Scientist: The target is a plasmid stabilization protein from Methylosinus, or possibly one domain of it: MARLVVTKLAEADLAGILAGVASEAGVGTAEKYCARFESFFDRLSVYPESYPTRPSLGSHIRVGVVFPYLVIYRHDAAEDMIGVLRILHGRRDITRDLLRA

The starting design is a 93-residue minibinder: MARRRRFGGLSSDDKLRLAALLYELYLVLKEFGGADREDAEAAFRIIEDAIVRFLEDHGIDPDELIREIRRAYRNRDIDEYVRLLRRVFRDYR

A model of the two together, with the target as the first chain:
Amino acid sequence: MARLVVTKLAEADLAGILAGVASEAGVGTAEKYCARFESFFDRLSVYPESYPTRPSLGSHIRVGVVFPYLVIYRHDAAEDMIGVLRILHGRRDITRDLLRA
Amino acid sequence: MARRRRFGGLSSDDKLRLAALLYELYLVLKEFGGADREDAEAAFRIIEDAIVRFLEDHGIDPDELIREIRRAYRNRDIDEYVRLLRRVFRDYR
Repeated sequence: MARLVVTKLAEADLAGILAGVASEAGVGTAEKYCARFESFFDRLSVYPESYPTRPSLGSHIRVGVVFPYLVIYRHDAAEDMIGVLRILHGRRDITRDLLRA
Repeated sequence: MARRRRFGGLSSDDKLRLAALLYELYLVLKEFGGADREDAEAAFRIIEDAIVRFLEDHGIDPDELIREIRRAYRNRDIDEYVRLLRRVFRDYR
């Protein structure tokens, strides 16, 4: 299984999403989303290359889905490591600049 | 045999990988049928691309499954998609 690390930016993204869902749809709905993200990360750790690369975003960058959110990650096969870089609502234009901060 | 060529060569773990992708696509069709179309289309394309590449990596021609998925999506027909999933899961046996 690959080692999965969630960056500080991705942690902030996820915290904002869960807080927003709790405010708009209730704590129960936020808990359901939290469980969906946890399940997604577990599966990604077992199958790091489940989603194809997106070279326009950078080397080894891949985009997964926890609908309606997109999970931007990279897989370093040499280190057997996954870095979750951003978690964004699907409407946002994904650019290299979003991944650098 | 047609059943074998579709999914018969996949390991149990690989069948679970395909099932997870198909389930996420079910959520796209179910939870946001009336939601923003652009969000659903973006998610659909990403998951579909993942399914195509998964099948190609395992030597499976994706064309028939992708046509079936696209039809269910185009029609916004969740029942058609559920029937597709039932056929896929029979091939897992």

Where do they meet?

Colleague: Two binder helices lie against the target's strand residues Val63, Val65 and Leu70, loop residues Tyr47, Tyr51, Pro52, Phe67 and Arg91, and helical Arg36 and Arg43. No binder here has been made or assayed; structures and binding effects alike are predictions.

Scientist: What does V28R with F32Y do?

Colleague: Predicted binding is much weaker. In the binder's first helix, Val28 rests against the target's Phe67, while Phe32 has no stable contact. The variant has no reliable pose. A charge beside that ring may be unwelcome, but either substitution could be responsible.

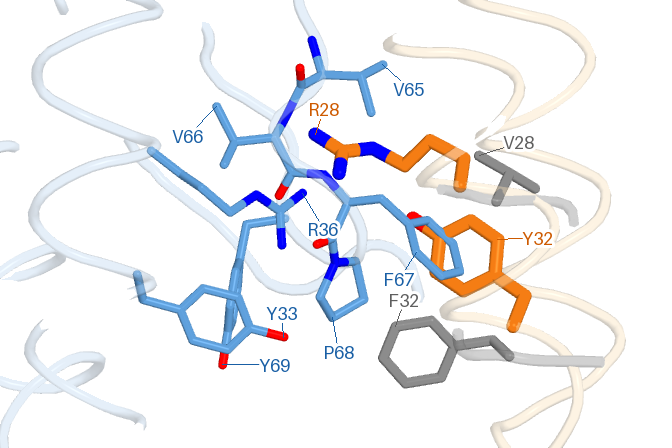
V28R and F32Y overlaid on the earlier pose near target Arg36 and Phe67, with old side chains gray, new ones orange and target residues blue. Throughout, dashed lines are the polar contacts of just the one model drawn; only those that persist from model to model count as bonds in the text.

Scientist: And E24R?

Colleague: It is predicted to destabilize the complex severely, leaving the binder's placement uncertain. The binder's Glu24 forms a salt bridge with the target's Arg36 and a hydrogen bond to its Phe67 backbone. Arginine would put like charges together.

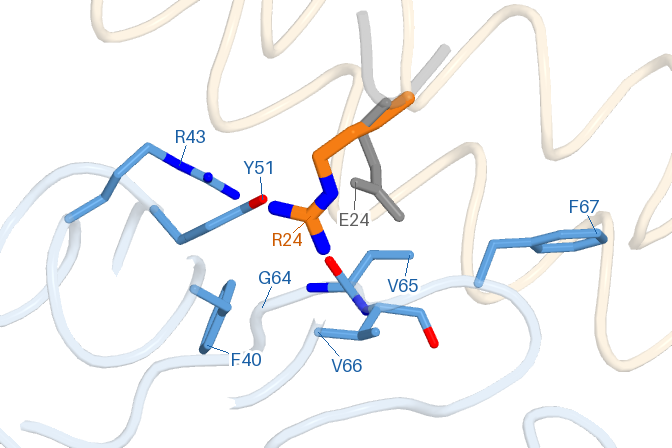
E24R overlaid on the earlier pose near target Arg43, Val65 and Phe67.

Scientist: What about A50G?

Colleague: It ranks far lower, without a dependable pose. Ala50, in the binder's second helix, touches the target's Tyr51. Glycine removes that methyl group and tends to loosen helices; either effect could matter.

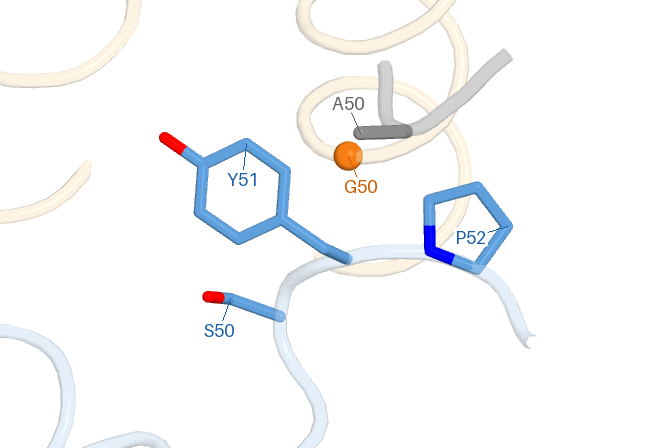
A50G beside target Ser50, Tyr51 and Pro52.

Scientist: How does E24A with A40L fare?

Colleague: Predicted binding is far weaker, and no clear pose emerges. Alanine cannot make the polar bonds of the binder's Glu24, while leucine enlarges binder position 40, which only grazes the target's Phe67. Their effects cannot be separated.

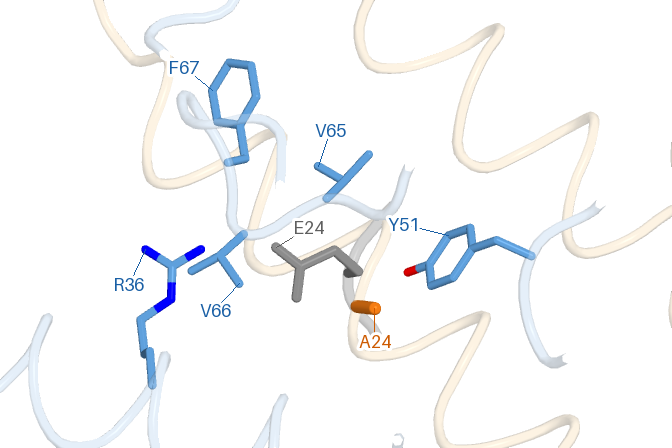
E24A overlaid on the earlier pose near target Arg36 and Phe67.

Scientist: And E24L alone?

Colleague: This variant ranks far lower too, with no trustworthy pose. Leucine offers similar bulk without a carboxylate, suggesting that filling the space cannot replace the bonds to the target's Arg36 and Phe67.

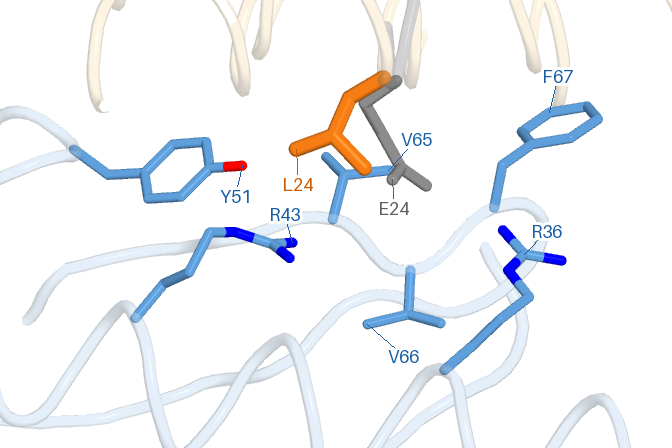
E24L overlaid on the earlier pose near target Arg36, Val66 and Phe67.

Scientist: What happens with E24D and A50R?

Colleague: The pair is predicted to destabilize the complex greatly, and the pose is unresolved. Aspartate keeps the charge but may fall short of the target's Arg36. Arginine could equally be crowding the target's Tyr51, so aspartate itself remains an open question.

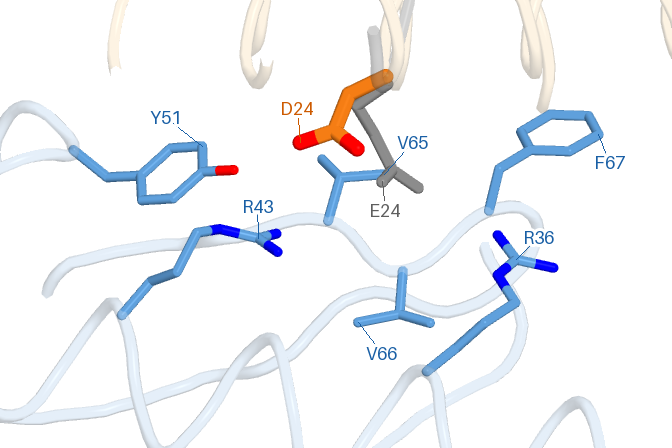
E24D near target Arg36, Val65 and Phe67.

Scientist: L27F with V28L?

Colleague: Predicted binding is weaker. The binder's Leu27 only brushes the target's Arg36 and Phe67, and its Val28 sits against that same ring. Enlarging both might crowd it, but the pose is too uncertain to tell. The starting sequence is still the working design.

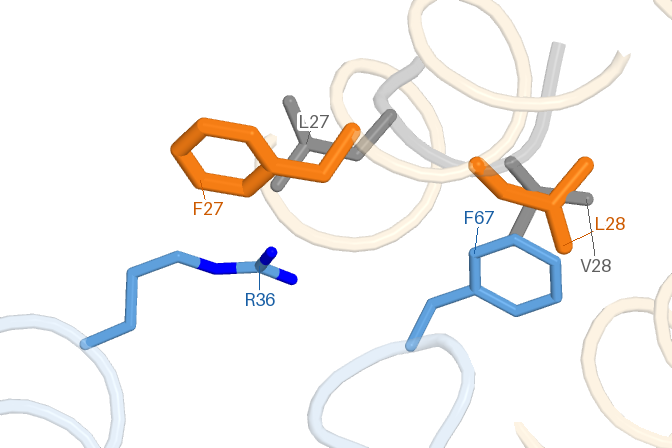
L27F and V28L beside target Arg36 and Phe67.

Scientist: And L27Y?

Colleague: Predicted binding is stronger, and this becomes the working design. Where leucine hardly reaches, the binder's Tyr27 lies against the target's Arg36 and Phe67. Its broad ring plausibly suits both the flat guanidinium group and the aromatic neighbor. The binder's Ala35 also gains contact with that phenylalanine.

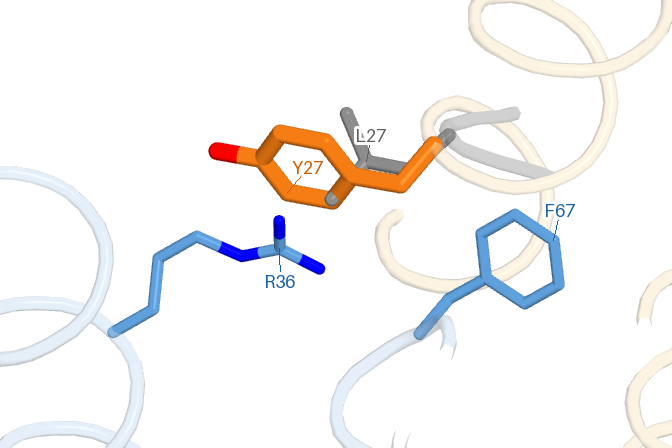
L27Y beside target Arg36 and Phe67.

Scientist: What does I46N do?

Colleague: It ranks far below the working design and has no convincing pose. Ile46, in the binder's second helix, nestles among the target's Tyr51, Val63, Val65 and Leu70. Asparagine's polar amide probably suits that greasy patch poorly.

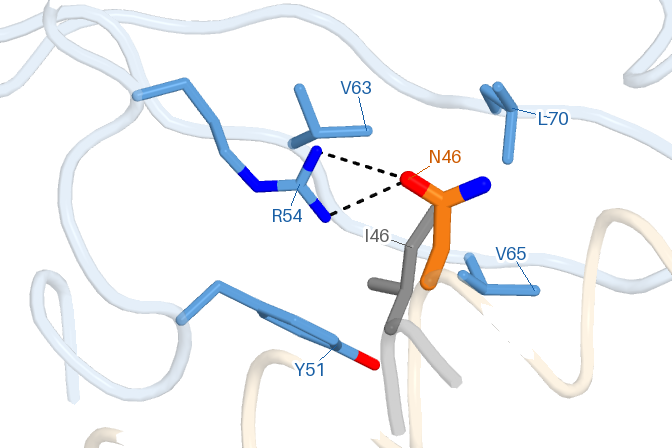
I46N among target Tyr51, Val63, Val65 and Leu70.

Scientist: And I46L?

Colleague: Predicted binding is again much weaker. Of isoleucine's partners on the target, leucine keeps only Val65. The two are equally large and nonpolar but branch at different carbons, so shape appears to matter as well.

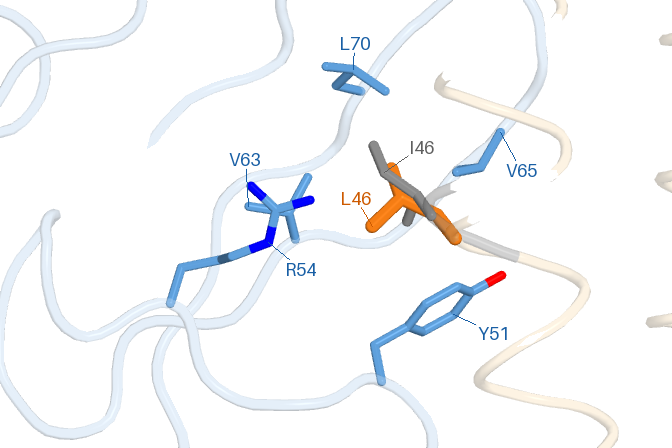
I46L among target Tyr51, Val63, Val65 and Leu70.

Scientist: How about L21Y with I47L?

Colleague: Together they are predicted to stabilize the complex, and both join the working design. Like leucine, the binder's Tyr21 contacts the target's Tyr51, but it also touches the target's Ser50 and hydrogen-bonds to its backbone. The binder's Leu47 keeps isoleucine's contact with target Val65. Nearby packing shifts, with the binder's Ile46 trading target Tyr51 for Pro52. The hydrogen bond may help, though neither substitution is isolated here.

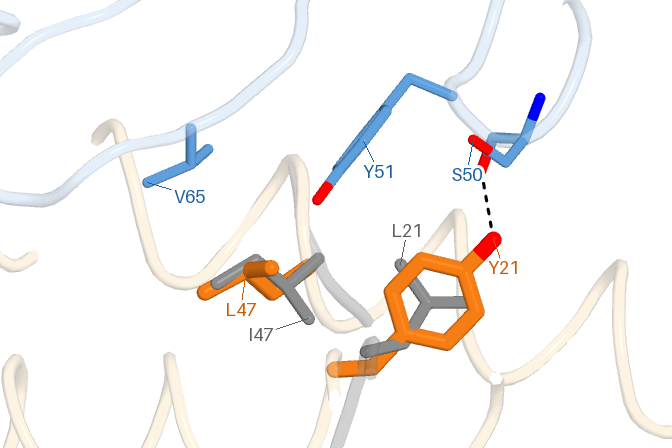
L21Y and I47L near target Ser50, Tyr51 and Val65.

Scientist: Then L47F?

Colleague: It ranks far lower, and the binder finds no definite position. Leucine and isoleucine both fit against the target's Val65, so a rigid ring may simply be too bulky.

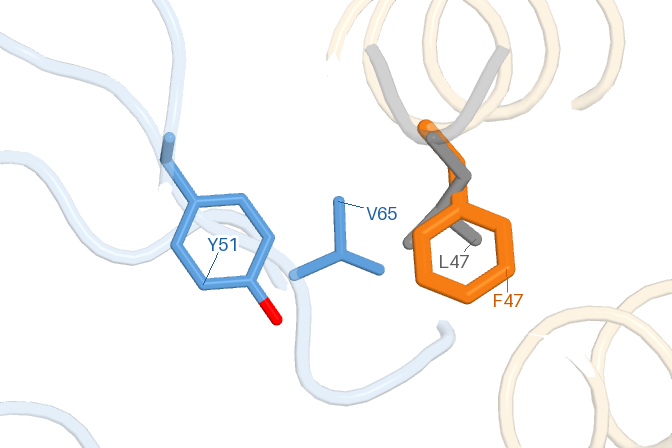
L47F overlaid on the earlier pose near target Tyr51 and Val65.

Scientist: What comes of A43T?

Colleague: Predicted binding is weaker. Threonine keeps the contacts of the binder's Ala43 with target Val65 and Phe67 and adds Pro68, while the binder's Ile46 loses target Pro52. A branched, polar side chain may fit this tight spot less well despite touching more.

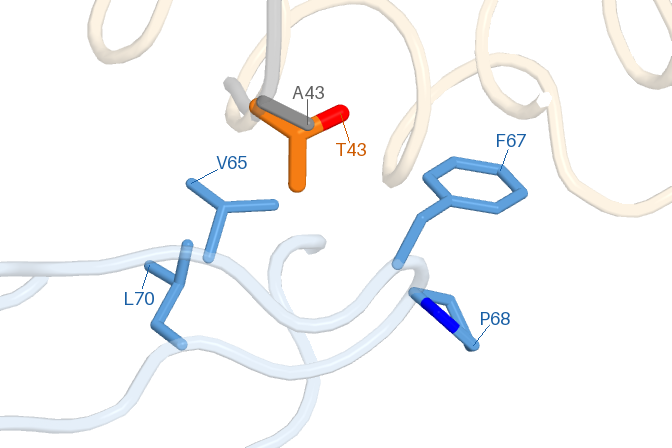
A43T near target Val65, Phe67 and Pro68.

Scientist: And R17E?

Colleague: The variant ranks lower. Glutamate retains the contact that the binder's Arg17 makes with target Tyr47 and adds a salt bridge to target Arg43. Elsewhere, hydrogen bonds rearrange, and the binder's Asp39 and Ile46 lose target Phe67 and Leu70, respectively. Those losses may outweigh the new charge pair.

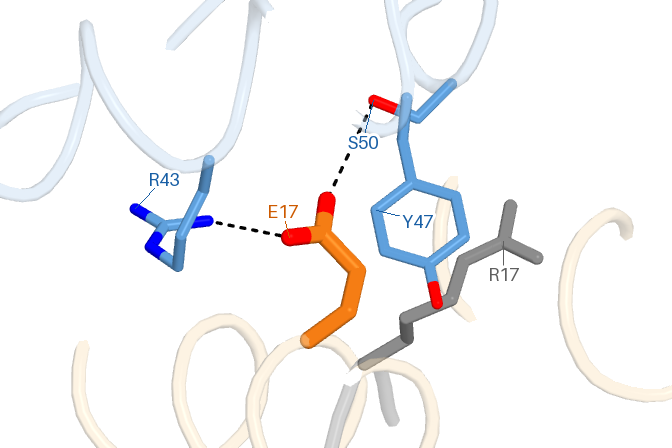
R17E near target Arg43, Tyr47 and Ser50.

Scientist: What about Y21L with A40F?

Colleague: They are predicted to destabilize the complex. The binder's Leu21 keeps target Tyr51 but gives up the packing and hydrogen bond with target Ser50. The binder's Phe40 touches target Phe67, as alanine does by this stage. Losing the bond is a plausible cause, but so is the added bulk.

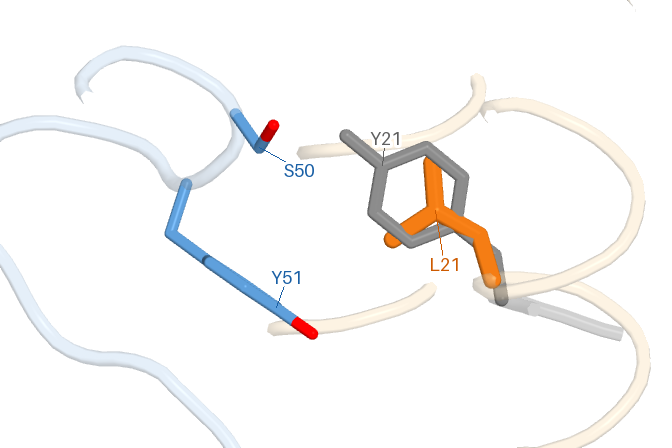
Y21L beside target Ser50 and Tyr51.

Scientist: And Y21N?

Colleague: Predicted binding is far weaker. Asparagine hydrogen-bonds to the target's Tyr51, but loses tyrosine's packing there and its bond to the target's Ser50 backbone. This position seems to need the ring's surface and reach, beyond just a polar group.

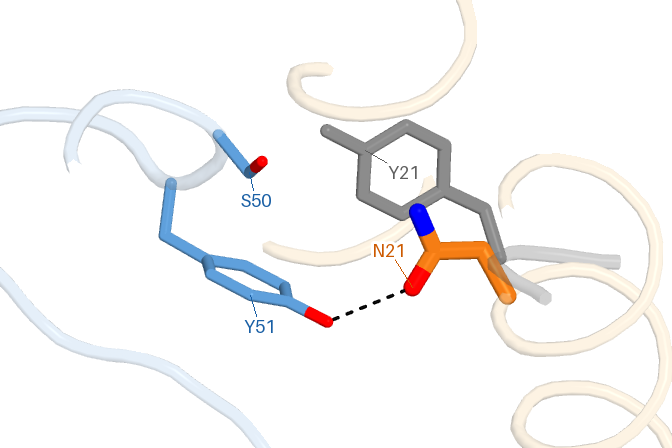
Y21N beside target Ser50 and Tyr51.

Scientist: How does A19R fare?

Colleague: It ranks higher and is carried into the working design. Neither alanine nor arginine at this first-helix position makes a lasting contact with the target, so the contacts do not explain the gain.

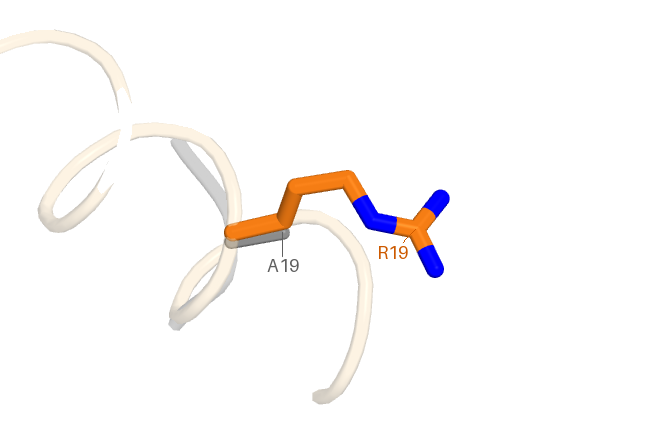
A19R, with no target residue close enough to be drawn.

Scientist: And A43R?

Colleague: It is predicted to destabilize the complex severely, with no credible pose. The binder's Ala43 tucks against target Val65 and Phe67. Considering threonine's result too, there seems to be little room for anything larger and more polar.

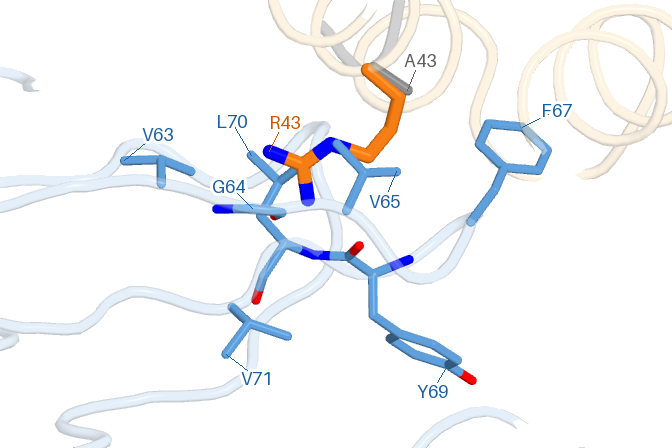
A43R overlaid on the earlier pose near target Val65, Phe67 and Leu70.

Scientist: What does A20P do?

Colleague: Predicted binding is much weaker. Proline still touches the target's Arg43, as alanine does, but the binder's distant Asp39 loses its contact with target Pro68 and its hydrogen bond to the target's Gly90 backbone. Proline lacks the amide hydrogen a helix needs, so it may distort the first helix and shift the binder.

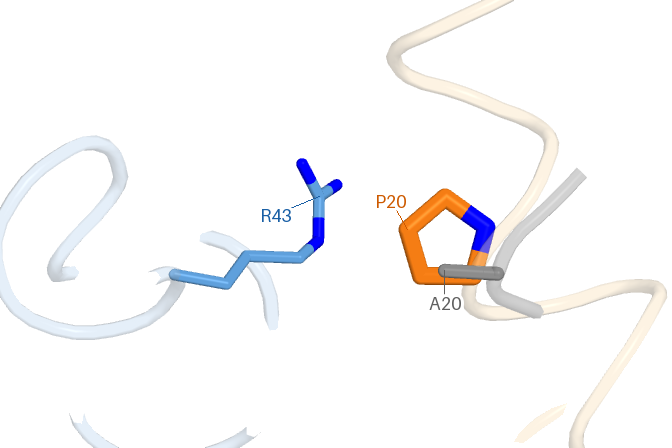
A20P beside target Arg43.

Scientist: Which design is best overall?

Colleague: The one carrying A19R, L21Y, L27Y and I47L, which ranks far above the start and has a confidently predicted interface: MARRRRFGGLSSDDKLRLRAYLYELYYVLKEFGGADREDAEAAFRILEDAIVRFLEDHGIDPDELIREIRRAYRNRDIDEYVRLLRRVFRDYR

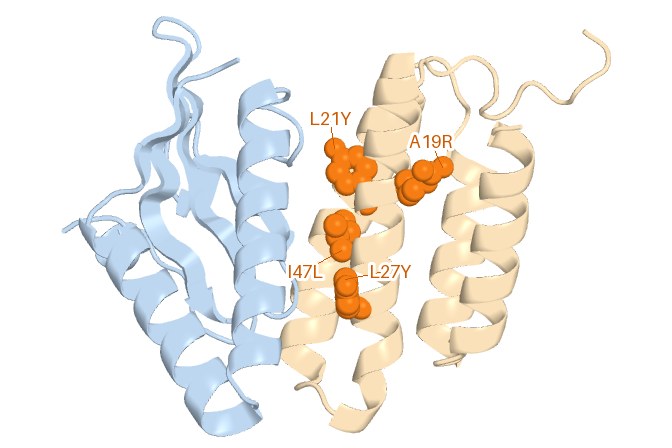
The final complex, with the target pale blue, the binder pale orange and side chains that differ from the start as orange spheres.

Scientist: So what does this target want from a binder?

Colleague: On the binder's first helix, the predictions favor Glu24 to pair with target Arg36 and the Phe67 backbone, Tyr27 to cover both those side chains, and Tyr21 to reach target Ser50 and Tyr51. They also prefer arginine over glutamate at binder position 17 and, for unclear reasons, over alanine at 19.

On the second helix, they favor close nonpolar fit: Ile46 against target Val63, Val65 and Leu70, a small Ala43, and leucine or isoleucine at 47. The binder's Asp39 anchors the model at target His89, Gly90 and Arg91, though no variant changes it.

They argue against removing the acid at binder position 24, swapping the isoleucine at 46 even for leucine, enlarging 43 or 47, and putting proline at 20 or glycine at 50.